# A nanobody against divalent cation tolerance protein

The target, divalent cation tolerance protein: MFSICYVTTPTMIVASTLSKILVQNRRVAACVNIVPSVTSVYEWEGELKEDTECLMIIKTQTSRVKDIIELVKANHPYDCPEIISMPMGEGYVPYLDWISQKTGSRIG

The starting nanobody, numbered sequentially rather than by an antibody scheme: QVQLVESGGGLVQAGGSLRLSCAASGSISNILLMGWYRQAPGKQRELVAAINSDGTLEYADSVKGRFTLSRDNAKNTVYLQMNSLKPEDTAVYYCNVISGRKYWGQGTQVTVSS

Here is the predicted structure of the unmutated complex.
Amino acid sequence: MFSICYVTTPTMIVASTLSKILVQNRRVAACVNIVPSVTSVYEWEGELKEDTECLMIIKTQTSRVKDIIELVKANHPYDCPEIISMPMGEGYVPYLDWISQKTGSRIG
Amino acid sequence: QVQLVESGGGLVQAGGSLRLSCAASGSISNILLMGWYRQAPGKQRELVAAINSDGTLEYADSVKGRFTLSRDNAKNTVYLQMNSLKPEDTAVYYCNVISGRKYWGQGTQVTVSS
Repeated sequence: MFSICYVTTPTMIVASTLSKILVQNRRVAACVNIVPSVTSVYEWEGELKEDTECLMIIKTQTSRVKDIIELVKANHPYDCPEIISMPMGEGYVPYLDWISQKTGSRIG
Repeated sequence: QVQLVESGGGLVQAGGSLRLSCAASGSISNILLMGWYRQAPGKQRELVAAINSDGTLEYADSVKGRFTLSRDNAKNTVYLQMNSLKPEDTAVYYCNVISGRKYWGQGTQVTVSS
């Protein structure tokens, strides 16, 4: 089972640093695509907010999503960062196999 | 255990300068990112400047051209030179280190009077 995680960061340097932790140091994600500029639009305390942020698109096994949440929480500059996940649907099998290889097997 | 020792804050008149420093001490390995955030009352913490392990620098748009971040690799210390200070720069400035987990300094107050 495979999942995509979305994480927003305030800047590119934070996104790059988190990606290195997830992909290289801890190997809990196979790949992170970084969208360098997204506009986050939301209402907060009656005020419309528009923030410019970076979006991390994280490809991994579903079993590693909890580890990703913990690592992002531990290293993200905000106390309550945006971290969400969704299950992958159908995918190209060799790529999915590569995700499994890069993130190892973990049940938990 | 890692300790971040911050110094250099204070009260300054608009147009003035301050230099902040942050030294990471203790057993710390694999420093991936060092830098400064700031938080004004009632506002969200925002990045001011950061440098990663390969020397890439990033600055908030609001401080570009006025603030300069530098690093002394031998001392695991970063410096933030703040020139042409404005009342809008008034905030608590926090040192941040990322090394597989995040570390924050205790914060140092910078107050810019008009």

Every structure here is computed, and every statement about binding is drawn from those models rather than from experiment.

## CDR1 and CDR2 along the target's Ile13 helix

What does Leu33Tyr do in CDR1, where the binder's leucine rests against the target's Ile13 and Thr17? The mutant is expected to be a much weaker binder, so the starting design remains the running best. The model cannot place the mutant on the target with confidence, which leaves no new contacts to read. A rigid aromatic ring may be too large for the space beside this helix.

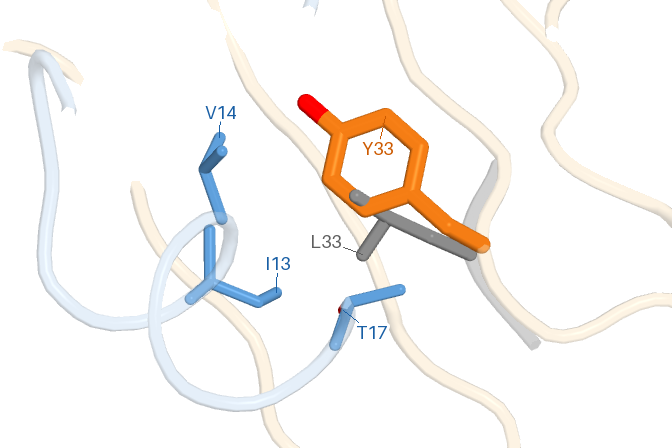
Leu33Tyr near the target's Ile13, Val14 and Thr17, with the old side chain in gray, the new one in orange and target residues in blue. The close-ups each come from a single predicted structure, whose polar contacts are dashed; the description keeps to bonds found in a majority of the models.

How does Asp54Trp fare in CDR2, where the aspartate has no lasting contact with the target? It is predicted to strengthen binding and becomes the running best. Trp54 lies against the target's Lys20 and hydrogen-bonds to Gln24. The binder's Asn52 shifts from Ile13 to Thr17, where it forms a hydrogen bond, and Thr56 meets Ile13, while hydrogen bonds from Glu58 to Thr11 and Arg101 to Asn75 are lost. Tryptophan probably suits the site because its ring can cover lysine's hydrocarbon stem while its NH serves a polar neighbor.

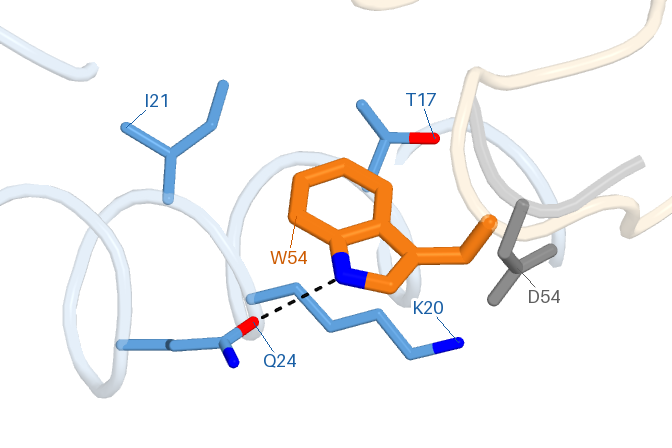
Asp54Trp, with the old binder laid onto the new pose, beside the target's Thr17, Lys20, Ile21 and Gln24.

What follows from Thr56Gly, which removes a CDR2 side chain now touching the target's Ile13? The result is a predicted gain, and the mutation is kept. Gly56 only grazes Ile13, and the binder's Asn52 regains its contact with that residue as Leu33 loses its own. Glycine may let the loop turn more easily and settle against the helix, though the contacts alone do not establish this.

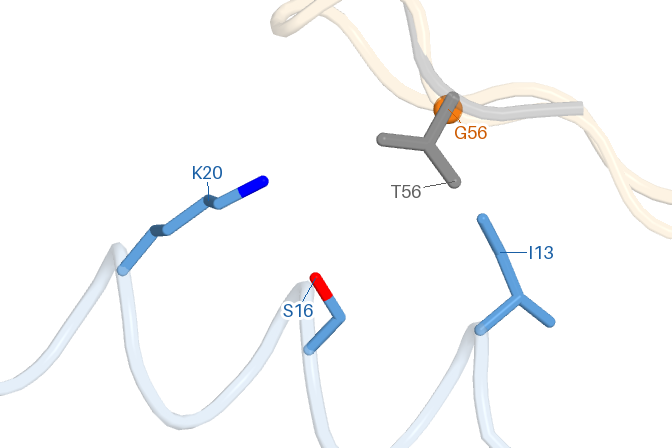
Thr56Gly with the target's Ile13, Ser16 and Lys20.

Does Leu33Ile matter, when it only moves the branch of a side chain that sits against the target's Thr17? It is predicted to weaken binding and is dropped. Ile33 touches Val14 as well as Thr17, but the binder's Asn52 no longer nestles against Thr17, Trp54 loses its hydrogen bond to Gln24, and Lys102 loses its backbone bond to Ala74. Together with the tyrosine result, this suggests that position 33 needs leucine's particular shape to seat the rest of the binder.

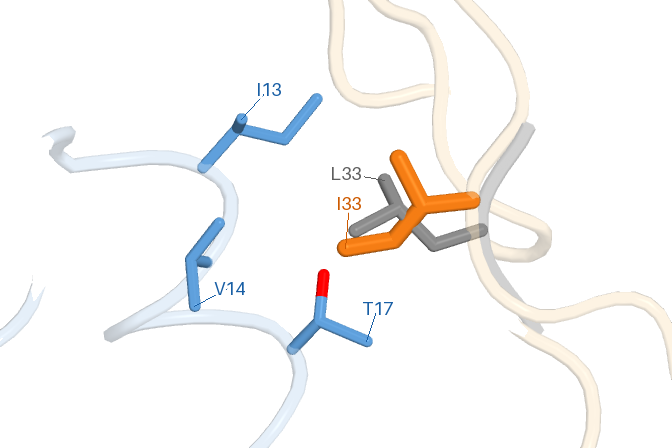
Leu33Ile with the target's Ile13, Val14 and Thr17.

## CDR3 around the target's Asn75

What happens with Gly100Pro, at a CDR3 glycine whose backbone hydrogen-bonds to the target's Asn75? A large loss is predicted, and the glycine stays. Pro100 merely brushes Arg26 and Asn75, the hydrogen bond is gone, and the binder's Lys102 slips off Pro77. Proline has no backbone NH and cannot adopt many of glycine's angles, so it probably distorts the loop.

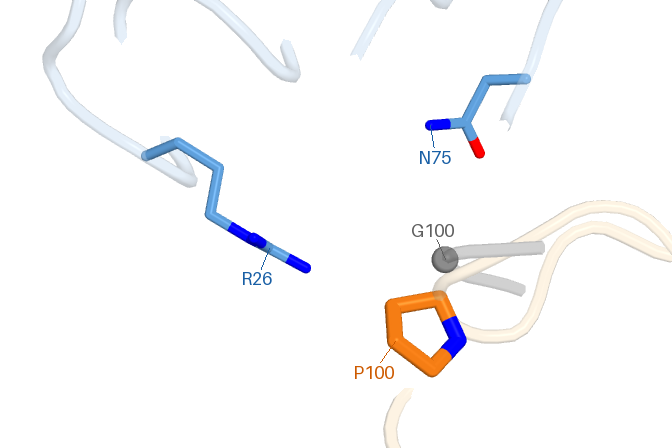
Gly100Pro with the target's Arg26 and Asn75.

And Ile98Gly, which takes away a CDR3 side chain leaning on the target's Asn75? This mutant is expected to be a far weaker binder and is set aside. Gly98 makes no consistent contact with the target, and the binder's Leu33 parts from Thr17. The likely cost is a gap where nonpolar bulk used to support the interface.

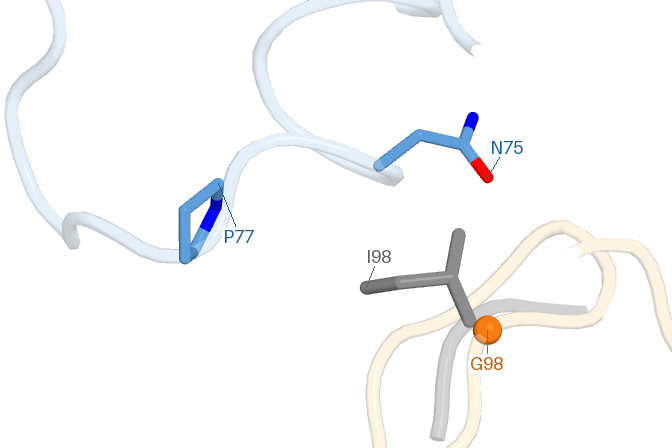
Ile98Gly with the target's Asn75 and Pro77.

What about Ile98Leu, which replaces that same neighbor of Asn75 with its isomer? It is expected to be a stronger binder and takes over as the running best. Leu98 still meets Asn75, the binder's Lys102 now lies along Ala74 and Asn75 instead of Pro77, and Trp54 reaches Ile21. Gly100 gives up its hydrogen bond to Asn75, so that bond appears dispensable. Leucine may fill the space in a way that lets its neighbors sit closer.

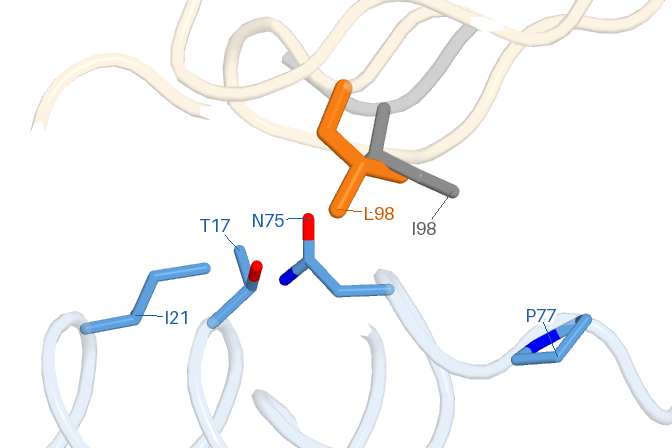
Ile98Leu with the target's Thr17, Ile21, Asn75 and Pro77.

How does Lys102Arg play out? The binder's lysine touches the target's Ala74, Asn75 and His76, pairs backbone to backbone with Ala74, and hydrogen-bonds to the main chain of His76 and Tyr78. The swap is predicted to weaken binding sharply, so lysine is retained. Arg102 keeps those hydrogen bonds and adds a salt bridge to Asp79, but it no longer lies snugly along Ala74 and Asn75, and the binder's Leu33 leaves Thr17. The broad guanidinium group may fit this helix end less well than lysine's compact tip, despite carrying the same charge.

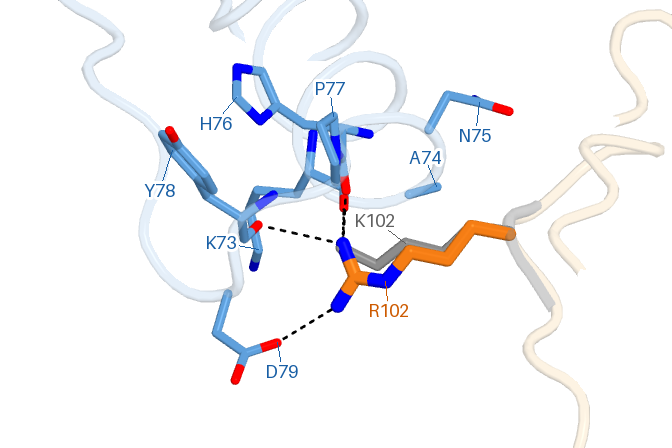
Lys102Arg with the target's stretch from Lys73 to Asp79.

## The CDR loops across both target helices

What comes of Leu32Asp, which puts a charge where a CDR1 leucine contacts the target's Ile21? It brings a predicted gain and joins the running best. Asp32 still touches Ile21 and adds a hydrogen bond to Asn25, while the binder's Trp54 moves from Ile21 to Asn25. This end of the target helix is rich in polar residues, so a short hydrogen-bond acceptor plausibly serves better than a purely greasy side chain.

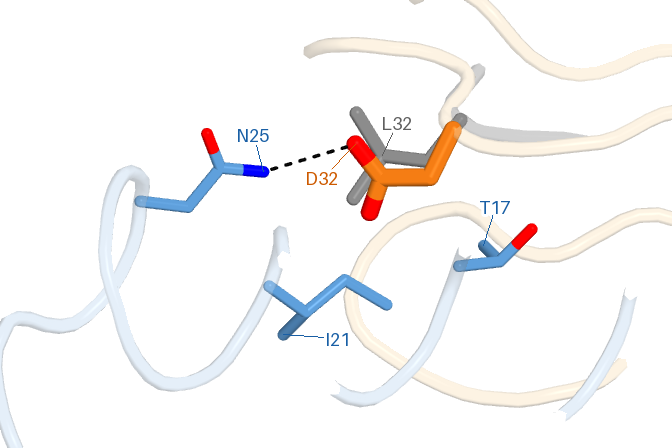
Leu32Asp with the target's Thr17, Ile21 and Asn25.

What is the effect of Asn52Trp, at a CDR2 asparagine that touches the target's Ile13 and Thr17 and hydrogen-bonds to the latter? The prediction is a heavy loss, and the mutation is discarded. No reliable bound arrangement emerges for the mutant. Asn52 already sits close to the helix, so tryptophan probably has too little room, and it also removes the amide that pairs with Thr17.

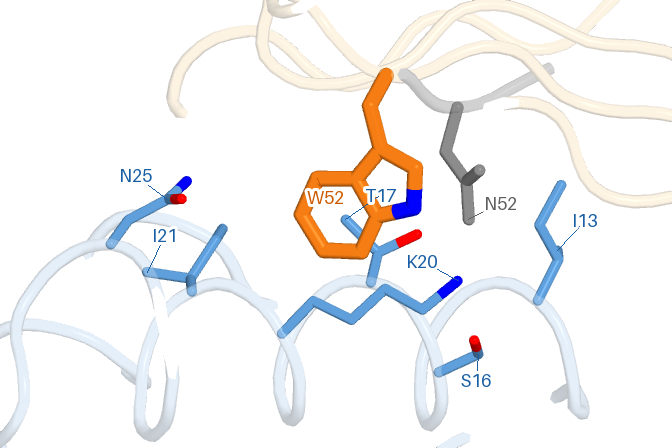
Asn52Trp with the target's Ile13, Ser16, Thr17, Lys20, Ile21 and Asn25.

Does Leu57Lys change anything, at a CDR2 leucine that only skims the target's Ile13? Predicted binding is about the same, and the running best stands. Lys57 is just as marginal a neighbor of Ile13, which suggests that the side chain points mostly into solvent.

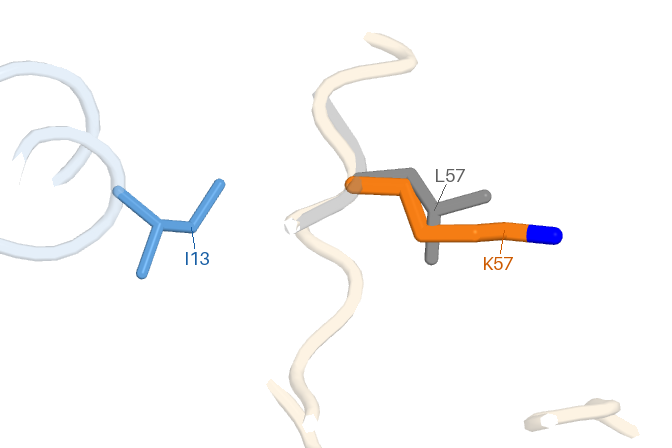
Leu57Lys with the target's Ile13.

Where does Leu98Lys lead, with a positive charge replacing the leucine beside the target's Asn75? It is predicted to weaken binding greatly and goes no further. Lys98 still contacts Asn75, but the binder's Asp32 loses its hydrogen bond to Asn25, Leu33 slides from Thr17 to Ile13, and Lys102 lifts off Asn75. A charge is probably costly to bury here without a partner.

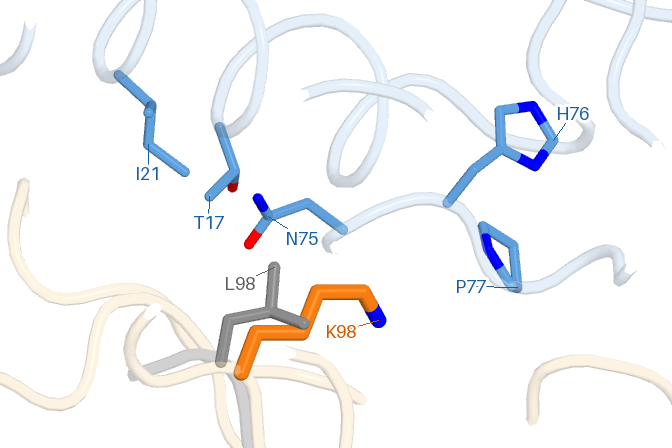
Leu98Lys with the target's Thr17, Ile21, Asn75, His76 and Pro77.

What if Leu57Phe places a ring where leucine makes its glancing contact with the target's Ile13? No real change in binding is predicted, and leucine stays. Phe57 hardly reaches Ile13 either, so the added nonpolar surface seems to find nothing to cover.

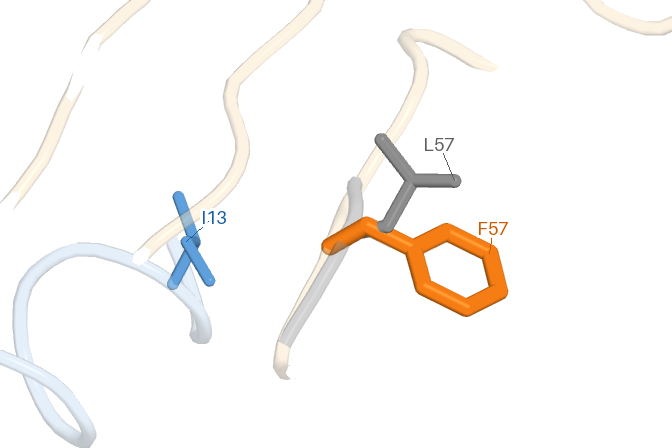
Leu57Phe with the target's Ile13.

How does the binder respond to Lys102Met? In the running best, this lysine lies along the target's Ala74 and Asn75, shares a backbone bond with Ala74, and hydrogen-bonds to the main chain of Lys73, His76 and Tyr78. The mutant is expected to be a much weaker binder and is not kept. Met102 preserves the Ala74 backbone bond and touches His76 and Pro77, but the other hydrogen bonds vanish and the binder's Leu33 leaves Thr17. Carbonyls exposed at the end of a helix welcome a positive hydrogen-bond donor. Since arginine also scores poorly in predicted binding, the site seems to need both lysine's charge and its slim shape.

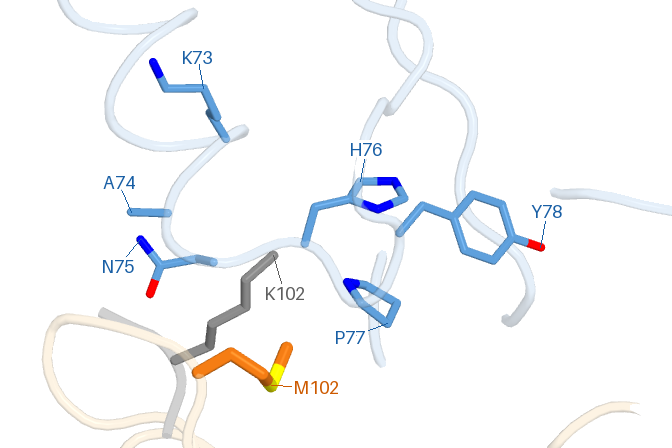
Lys102Met with the target's stretch from Lys73 to Tyr78.

What does Leu98Glu do, bringing a negative charge to the position where leucine meets the target's Asn75? It gives a large predicted loss, so Leu98 remains. Glu98 still touches Asn75, but the binder's Asp32 loses its bond to Asn25, Leu33 moves from Thr17 to Ile13, and Asn52 lets go of Ile13. With both charges and glycine disfavored, position 98 appears to need nonpolar bulk, even though its target neighbor is polar.

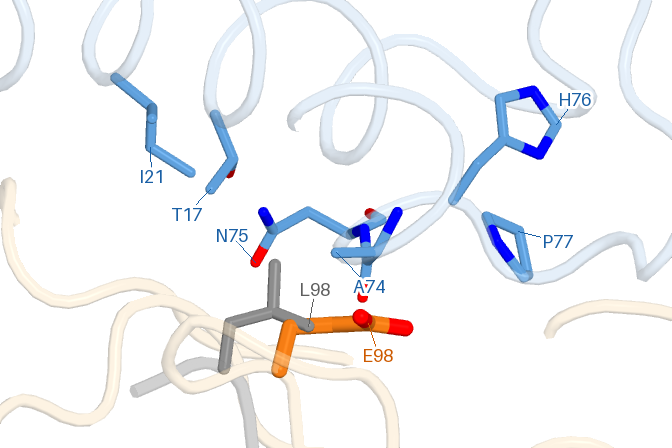
Leu98Glu with the target's Thr17, Ile21, Ala74, Asn75, His76 and Pro77.

## CDR2 beside the target's Lys20 and Ile13

What happens when Trp54Asp restores the original residue, replacing a ring that lies against the target's Lys20 and Asn25 and hydrogen-bonds to Gln24? This is predicted to weaken binding, and tryptophan stays. Asp54 forms a salt bridge with Lys20, and the binder's Glu58 touches Thr11. However, Asn52 loses its hold on Thr17, hydrogen bond included, and Leu33 trades Thr17 for Ile13. An exposed charge pair is probably worth less than the ring's broad coverage of the helix.

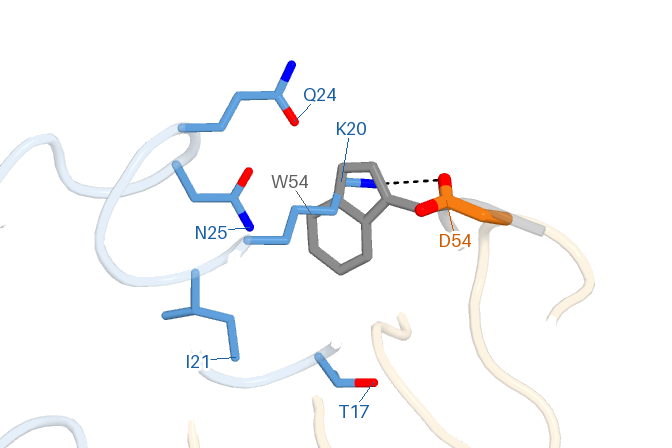
Trp54Asp with the target's Thr17, Lys20, Ile21, Gln24 and Asn25.

How does Leu57Arg compare with the leucine that just brushes the target's Ile13? It is expected to bind about equally well and is not adopted. Arg57 has the same faint contact with Ile13 and finds no new partner, as would fit an outward-facing position.

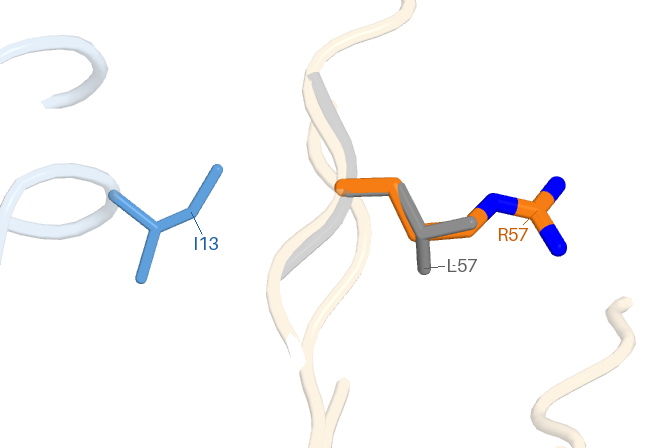
Leu57Arg with the target's Ile13.

And Leu57Trp, at that same light contact with the target's Ile13? Predicted binding is essentially unchanged, and the running best keeps its leucine. Even Trp57 scarcely meets Ile13, so neither size nor charge seems to count for much here.

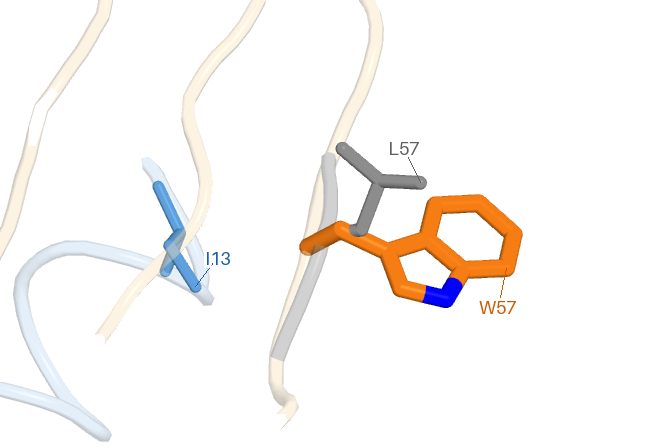
Leu57Trp with the target's Ile13.

## The whole interface

The best design overall carries Leu32Asp + Asp54Trp + Thr56Gly + Ile98Leu. It is expected to be a much stronger binder than the starting nanobody, and its interface is modelled with confidence.

Its sequence is: QVQLVESGGGLVQAGGSLRLSCAASGSISNIDLMGWYRQAPGKQRELVAAINSWGGLEYADSVKGRFTLSRDNAKNTVYLQMNSLKPEDTAVYYCNVLSGRKYWGQGTQVTVSS

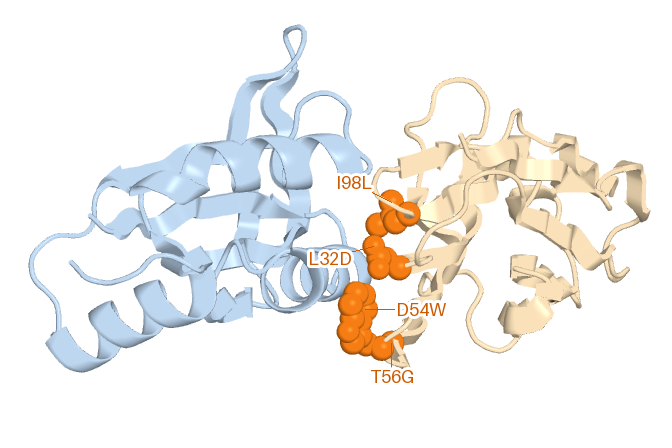
The final complex, with the target in pale blue, the binder in pale orange and the side chains that differ from the start as orange spheres.

What does this target want from a binder? Along its helix from Ile13 to Asn25, the predictions favor leucine at binder position 33 and asparagine at 52, both against Thr17, with the small glycine at 56. Toward the polar end of that helix, they favor tryptophan at 54 over Lys20 and Gln24, and aspartate at 32 bonding to Asn25.

Around the target's Asn75, they favor leucine at binder position 98, glycine over proline at 100, and lysine at 102 to meet the backbone from Lys73 to Tyr78. Other binder residues complete the modelled interface but are untested: Tyr37 and Trp104 on the target's Pro77, Leu47 on Thr11, Ala50 on Ile13, and Glu58 on the backbone of Met12 and Ile13.

The predictions argue against large rings at 33 and 52, a charge or a gap at 98, and even such close substitutes as isoleucine at 33 or arginine at 102. A new salt bridge does not make up for poorer fit at either 54 or 102, while position 57 accepts every residue tried and gains from none.